# A minibinder against small ribosomal subunit protein eS8

Target, eS8: MKLGAYYKGGDLKKPSGGKKRKVRKTKKKALGGGPPQIPKLGENDTRIVERVRGGNLKVRLREAKFANVYIPKERKSVKAKIISIISTPANPDFARRNFIVKGSVIQTEVGKALVTSRPGQDGVINAVLIE

Starting binder, 89 residues: DREERIREGRRLLERIREKFKGSEPGEIVYLIFRTFLIAYEHDPGNVELLRPFRDILEDYLEAYPDLFAPISDTLYRLLREIVEEAAHQ

Computed backbone of the complex, before any changes:
Amino acid sequence: MKLGAYYKGGDLKKPSGGKKRKVRKTKKKALGGGPPQIPKLGENDTRIVERVRGGNLKVRLREAKFANVYIPKERKSVKAKIISIISTPANPDFARRNFIVKGSVIQTEVGKALVTSRPGQDGVINAVLIE
Amino acid sequence: DREERIREGRRLLERIREKFKGSEPGEIVYLIFRTFLIAYEHDPGNVELLRPFRDILEDYLEAYPDLFAPISDTLYRLLREIVEEAAHQ
Repeated sequence: MKLGAYYKGGDLKKPSGGKKRKVRKTKKKALGGGPPQIPKLGENDTRIVERVRGGNLKVRLREAKFANVYIPKERKSVKAKIISIISTPANPDFARRNFIVKGSVIQTEVGKALVTSRPGQDGVINAVLIE
Repeated sequence: DREERIREGRRLLERIREKFKGSEPGEIVYLIFRTFLIAYEHDPGNVELLRPFRDILEDYLEAYPDLFAPISDTLYRLLREIVEEAAHQ
């Protein structure tokens, strides 16, 4: 008899099917992605929405026009337009290319400010007035 | 003692201003360290504000090691002490 015919009785996949070896994932794209983008000074704030592993979305800055500038003497922050990039200690070429990274000194409408955030990771530019 | 650190920091700040006058990296370090001391004086427990300054100042010291050699040991120590104090507040 063919009970076996259908002894799989509808469960054609093995109980372990799952092993889903495919799960294999393999996965990890450890360094599969390209290099991180470094935001540039631009005419408008522009962001990139990326899909990360697990299906979530991450927002990163591509171009930036404004920074949140903290003023320690007044203990408050103001949003200010970025005029230019003055200096970048670890890589001077970045200032010449208008890249904005942690440690960049930027000229803003309210004065020189030091970027304390990581704009490529944080999605915003936070800075502290130094002038 | 916090007041003593502030006084020591101000003396170092003046040394930096005098010694590195006319040097772009030196003037930038002066501005950053001055602001660090102002932030410490006004909000000494704010480690989230103070730690990035230490990190960035150390990057400048490493980028121009010959230039900053005369003051680097003192500056490294003050930055460490101040940020460690803030972290324990």

Binder helices 2 and 3 lie across target strands bearing Tyr70, Leu114, Val128 and Ile130. Target Pro72, Lys73 and Arg75 form one rim of this hydrophobic patch, and target Ser87, Pro89 and Lys102 the other. All structures are modelled, and all effects on binding are computed rather than measured. Edits always refer to binder residues, and each trial is compared with the best design so far, the reference.

## The edges of the patch

Trial 1. With Leu49Phe and Tyr60Gln, the binder is expected to bind less tightly. Phe49 keeps target Tyr70 and adds Val128, while Gln60 stays against target Pro89 but lacks tyrosine's hydrogen bond to Ser87. Contacts with target Arg75 and Thr116 and the salt bridge to Lys102 also disappear, possibly outweighing the added packing.

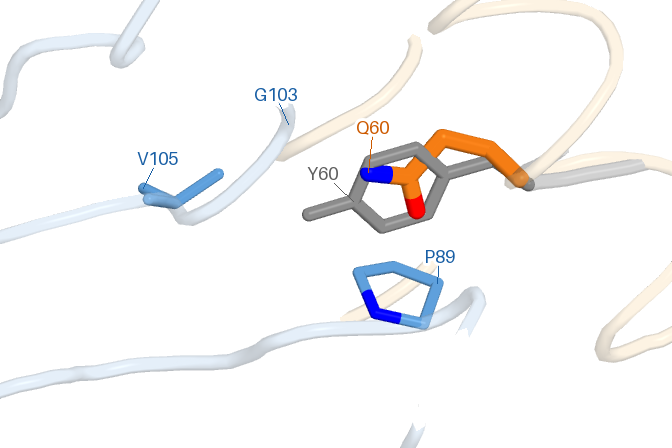
Tyr60Gln, with the old binder overlaid on the new pose: old side chain gray, new one orange, and target Pro89, Gly103 and Val105 blue. Throughout, dashed lines are the polar contacts of just the one model drawn; a bond that most other predictions lack is treated as absent in the text.

Trial 2. Ile28Pro with Ala63Leu is expected to leave binding about as it is. The larger Leu63 rests on target Pro89, which alanine only grazes, and binder His42 gains target Lys73. Pro28 gives up faint contacts with target Ser87 and Val105, and binder Tyr60 loses its hydrogen bond, so gains and losses may cancel. The reference stands.

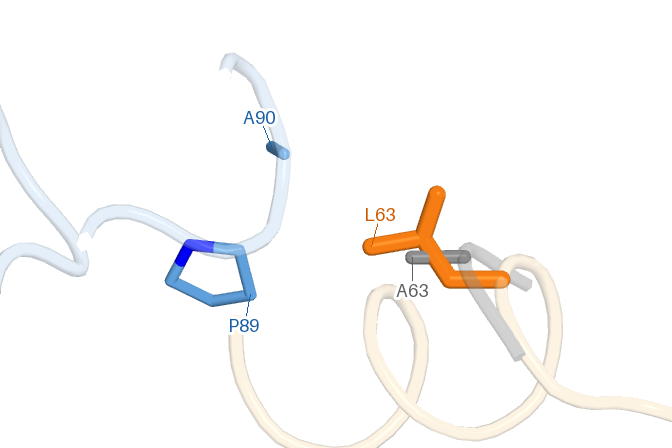
Ala63Leu beside target Pro89 and Ala90.

Trial 3. Predicted binding after Leu49Val and Tyr60Glu: reduced. Val49 still meets target Tyr70. Glu60 keeps target Pro89 and trades the Ser87 hydrogen bond for one to the Ala90 backbone. New packing appears at target Pro72 and Lys73, but perhaps cannot compensate for the hydrophobic bulk that both edits remove.

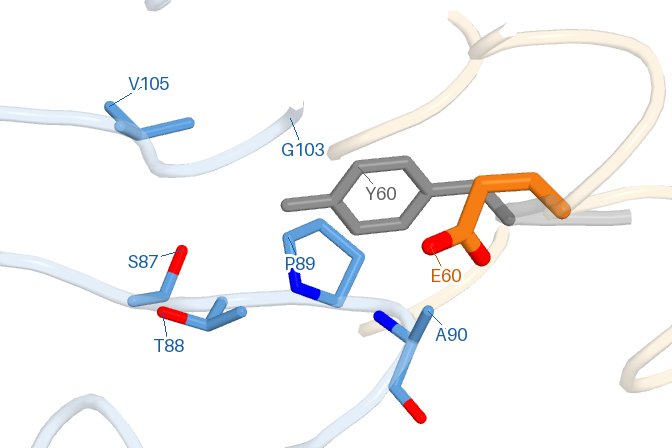
Tyr60Glu near target Ser87, Thr88, Pro89 and Ala90.

## The basic rim and neighboring strands

Trial 4. Were the binder to take on Ile38Glu and Asp73Arg, the predicted result would be better binding. Glu38 only brushes target Lys73, where isoleucine packs, though its negative charge may suit this basic rim. Binder position 73, in helix 5, makes no lasting contact either way. Binder Leu49 gains target Val128 and binder Phe53 gains target Ile130, while the hydrogen bond to target Arg75 goes. Both edits enter the reference.

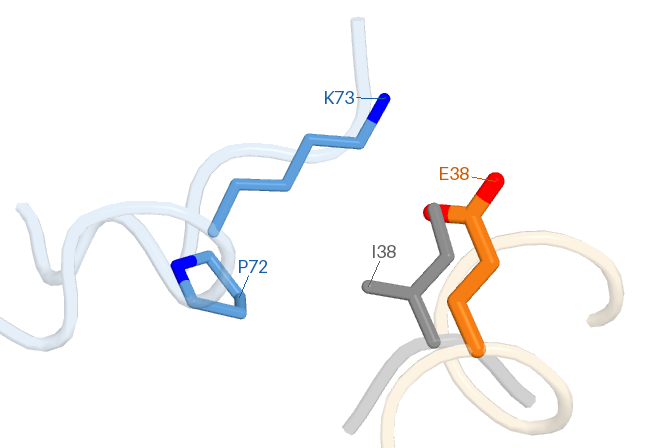
Ile38Glu beside target Pro72 and Lys73.

Trial 5. With His42Gln and Asp59Pro, the binder is expected to hold less tightly. Gln42 restores the backbone hydrogen bond to target Arg75, but Pro59 loses aspartate's packing against target Pro89, and binder Phe53 leaves target Ile130. Proline lacks a backbone amide hydrogen and may disturb helix 3.

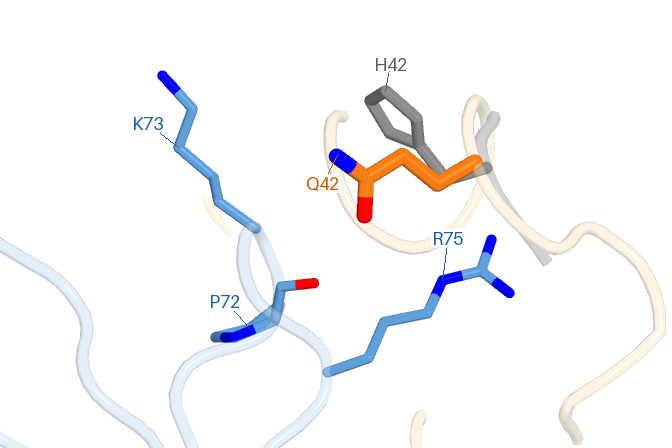
His42Gln with target Pro72, Lys73 and Arg75.

Trial 6. Glu38Asp with Ile56Leu is expected to weaken binding greatly. In the reference, Glu38 grazes target Lys73, and Ile56 nestles against target Lys102, Gly103 and Leu114. The variant cannot be placed reliably, so any harm from a shorter acid or altered branching remains conjecture.

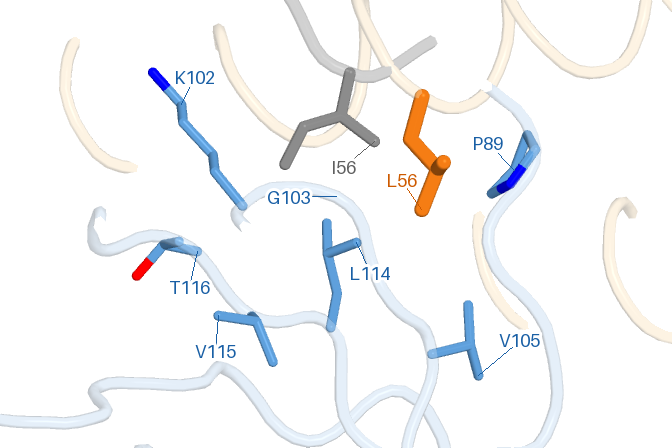
Ile56Leu among target Lys102, Gly103, Leu114 and Thr116.

Trial 7. Predicted binding after Leu31Val and Glu38Ala: sharply reduced. Valine shortens a side chain that lies on target Ile130, and alanine removes the charge near target Lys73. Either could matter, but there is no trustworthy pose to inspect.

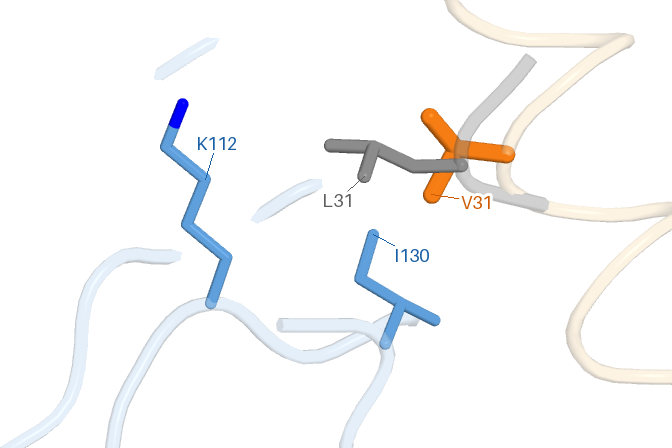
Leu31Val near target Lys112 and Ile130.

Trial 8. Were the binder to adopt His42Ile and Tyr64Asn, modelled binding would improve. Where histidine merely skims target Arg75, Ile42 packs against target Pro72 and Lys73 and makes a backbone hydrogen bond to Arg75. An aliphatic side chain plausibly suits the proline ring and lysine's hydrocarbon stem. Binder loop position 64 has no steady contact before or after, and binder Tyr60 loses its bond to target Ser87. Both edits are kept, their separate contributions unknown.

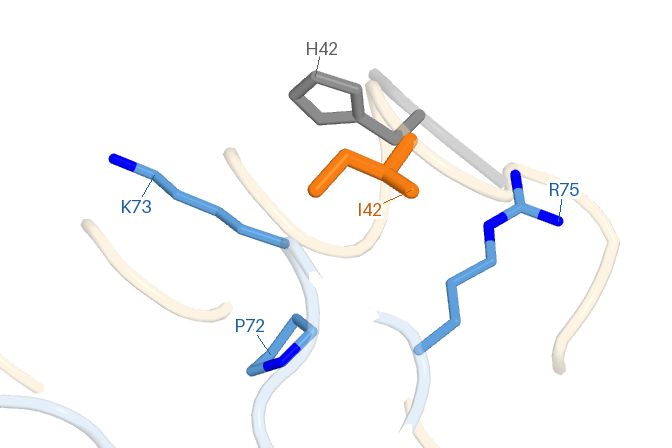
His42Ile with target Pro72, Lys73 and Arg75.

## Around target Leu114 and Ile130

Trial 9. With Arg34Gln and Ile56Val, the binder is expected to bind far less tightly. Gln34 loses arginine's light contact with target Ile130 and Glu131, and perhaps an attraction to that acid. Val56, one carbon smaller, keeps target Gly103 and Leu114 but no longer reaches Lys102 or Thr116. Binder Tyr60 regains its bond to target Ser87, apparently too little to compensate.

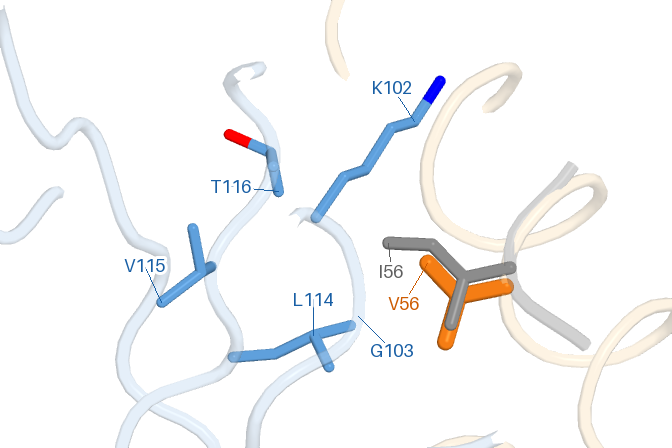
Ile56Val among target Lys102, Gly103, Leu114 and Thr116.

Trial 10. Leu31Ile with Leu49Glu is expected to weaken binding severely. In the reference, Leu31 covers target Ile130, and Leu49 covers target Tyr70 and Val128. No dependable pose emerges. Changed branching at one hydrophobic contact and a charge at the other are both possible causes.

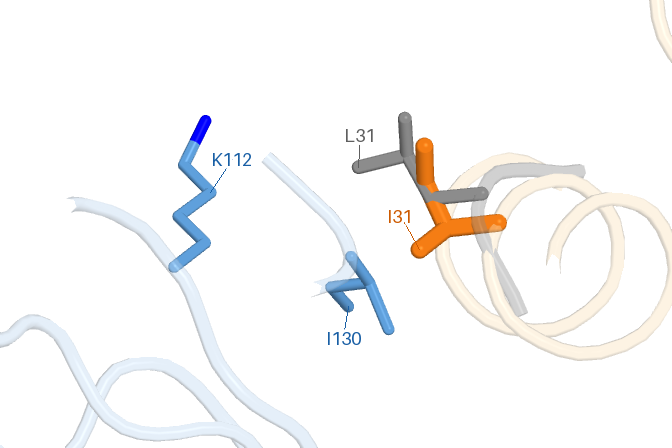
Leu31Ile near target Lys112 and Ile130, with the variant overlaid on the reference pose.

Trial 11. Predicted binding after Ile42Leu and Ile56Leu: greatly reduced. The isoleucines sit against target Pro72 and Leu114 respectively, but the variant's placement is too uncertain to give contacts. Leucine has the same size and similar hydrophobicity, which suggests that shape matters at one or both positions.

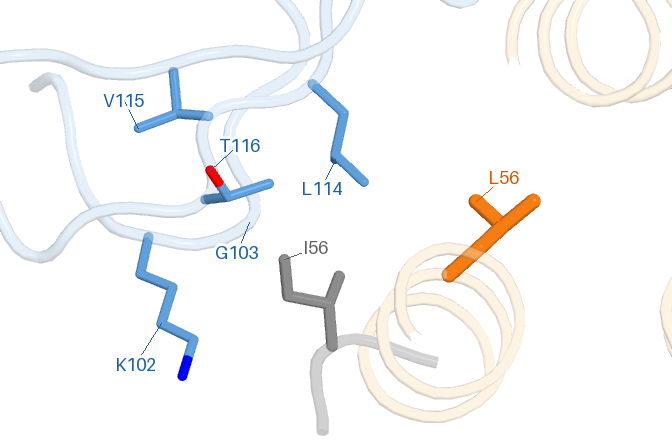
Ile56Leu near target Lys102, Gly103 and Leu114, with the variant overlaid on the reference pose.

## The Pro89 loop, central strands and periphery

Trial 12. Were the binder to take on Asp43Ser and Ala63Ile, predicted binding would hardly change. Binder position 43 grazes target Arg75 either way. Ile63 meets target Pro89 instead of Ala90, and binder Ile42 adds packing against target Arg75. Neither edit is carried forward.

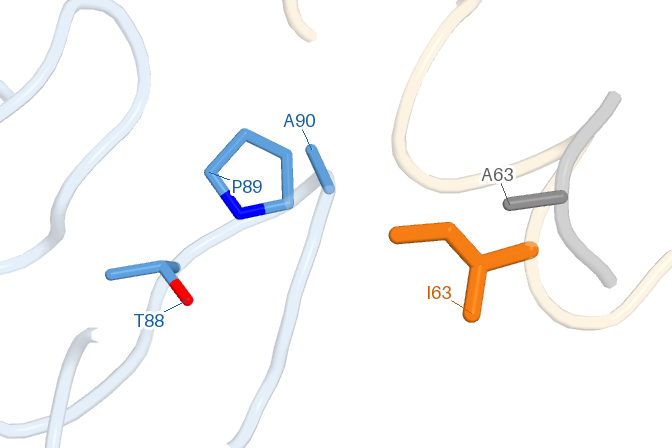
Ala63Ile beside target Thr88, Pro89 and Ala90, with the old binder overlaid on the new pose.

Trial 13. With Pro25Ile and Phe53Met, the binder is expected to bind more tightly. Ile25 gains a faint contact with target Ser87, Met53 retains phenylalanine's partners, target Leu114 and Val128, and binder Ile42 settles against target Arg75. These small differences explain little. Flexible methionine may fit the patch better, or replacing proline may help helix 2. Both edits join the reference.

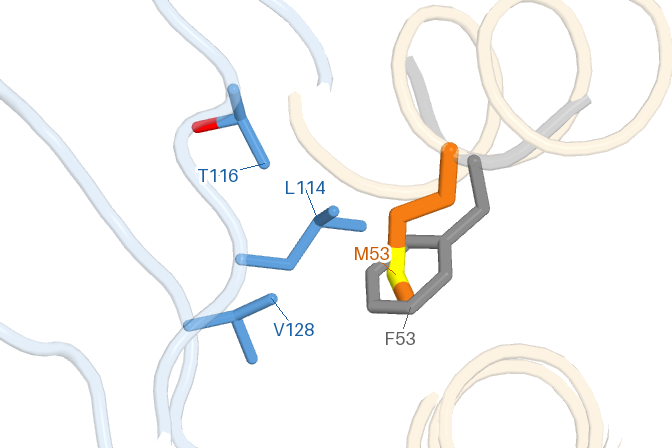
Phe53Met with target Leu114, Thr116 and Val128.

Trial 14. Glu62Arg with Ile82Met is expected to leave binding much as it is. Neither position, in helices 3 and 5 respectively, engages the target steadily before or after, which probably explains why even a charge reversal is tolerated. The reference stays.

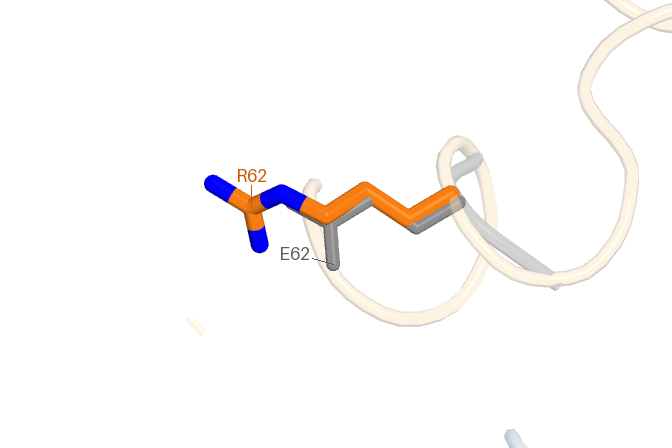
Glu62Arg, with no target residue near enough to draw.

Trial 15. Predicted binding after Ile25Val and Arg73Asp: essentially unchanged. Val25 drops the faint contact with target Ser87, and binder position 73 remains disengaged. This hints, without isolating them, that Ile38Glu and Phe53Met matter more than their companion edits. The reference keeps Ile25 and Arg73.

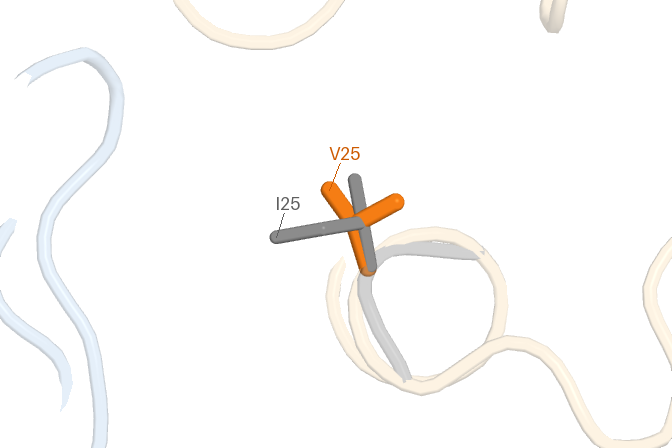
Ile25Val, with the old binder overlaid on the new pose and no target residue near enough to draw.

Trial 16. Were the binder to adopt Ile28Phe and Leu49Glu, the predicted result would be weaker binding. Where isoleucine brushes target Ser87 and Val105, Phe28 presses on target Pro89, Val105 and Leu114. Glu49 keeps target Tyr70 but loses Val128. The pose shifts: binder Asp43 gains a salt bridge to target Arg75, and binder Asn46 a hydrogen bond to target Tyr70. However, binder Ile42 loses its packing on target Pro72 and Arg75, and binder Arg34 its bond to the target Ile130 backbone. The new contacts may displace more useful ones.

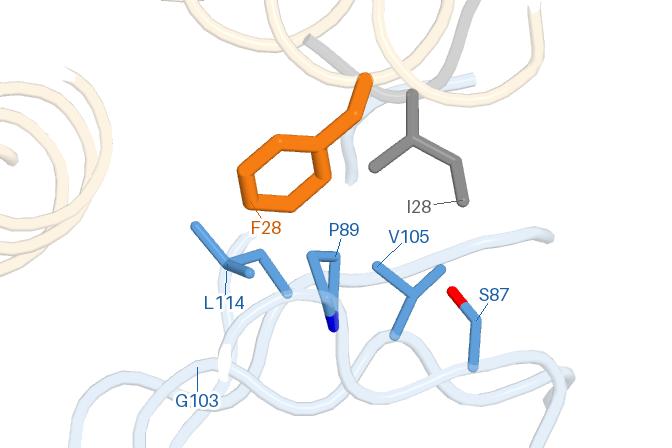
Ile28Phe among target Ser87, Pro89, Val105 and Leu114.

## The whole interface

The best design comes from trial 13 and carries Pro25Ile, Ile38Glu, His42Ile, Phe53Met, Tyr64Asn and Asp73Arg. It is predicted to bind far better than the start, with a confidently modelled interface.

Final binder: DREERIREGRRLLERIREKFKGSEIGEIVYLIFRTFLEAYEIDPGNVELLRPMRDILEDYLEANPDLFAPISRTLYRLLREIVEEAAHQ

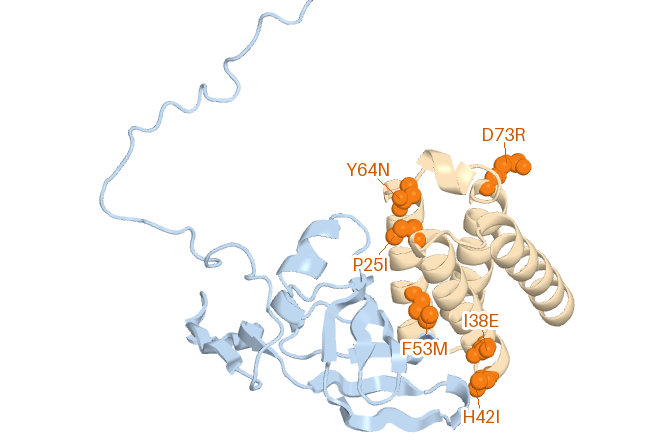
The final complex, with the target pale blue, the binder pale orange and side chains that differ from the start as orange spheres.

The predictions favor a hydrophobic face over the target's strands: binder Leu31 and Thr35 on target Ile130, binder Ile32, Met53 and Ile56 on target Leu114, and binder Leu49 on target Tyr70 and Val128. At the basic rim they favor an aliphatic Ile42 on the binder, with acidic Glu38 nearby. Polar links border this face, from binder Arg34 to the target Ile130 backbone, binder Asp55 to target Lys102, and binder Tyr60 to target Ser87 and Gly103. That tyrosine also packs against target Thr88 and Pro89.

Because the edits come in pairs, blame for any one is tentative. Still, every variant altering binder Leu31, Leu49, Ile56 or Tyr60 is predicted to bind worse, even with conservative replacements. The predictions also disfavor variants that shorten Glu38, replace Arg34 or put proline at binder position 59. Extra bulk at binder position 63 brings no evident benefit, and the favored design preserves the shape of its hydrophobic contacts while keeping charged side chains around their edge.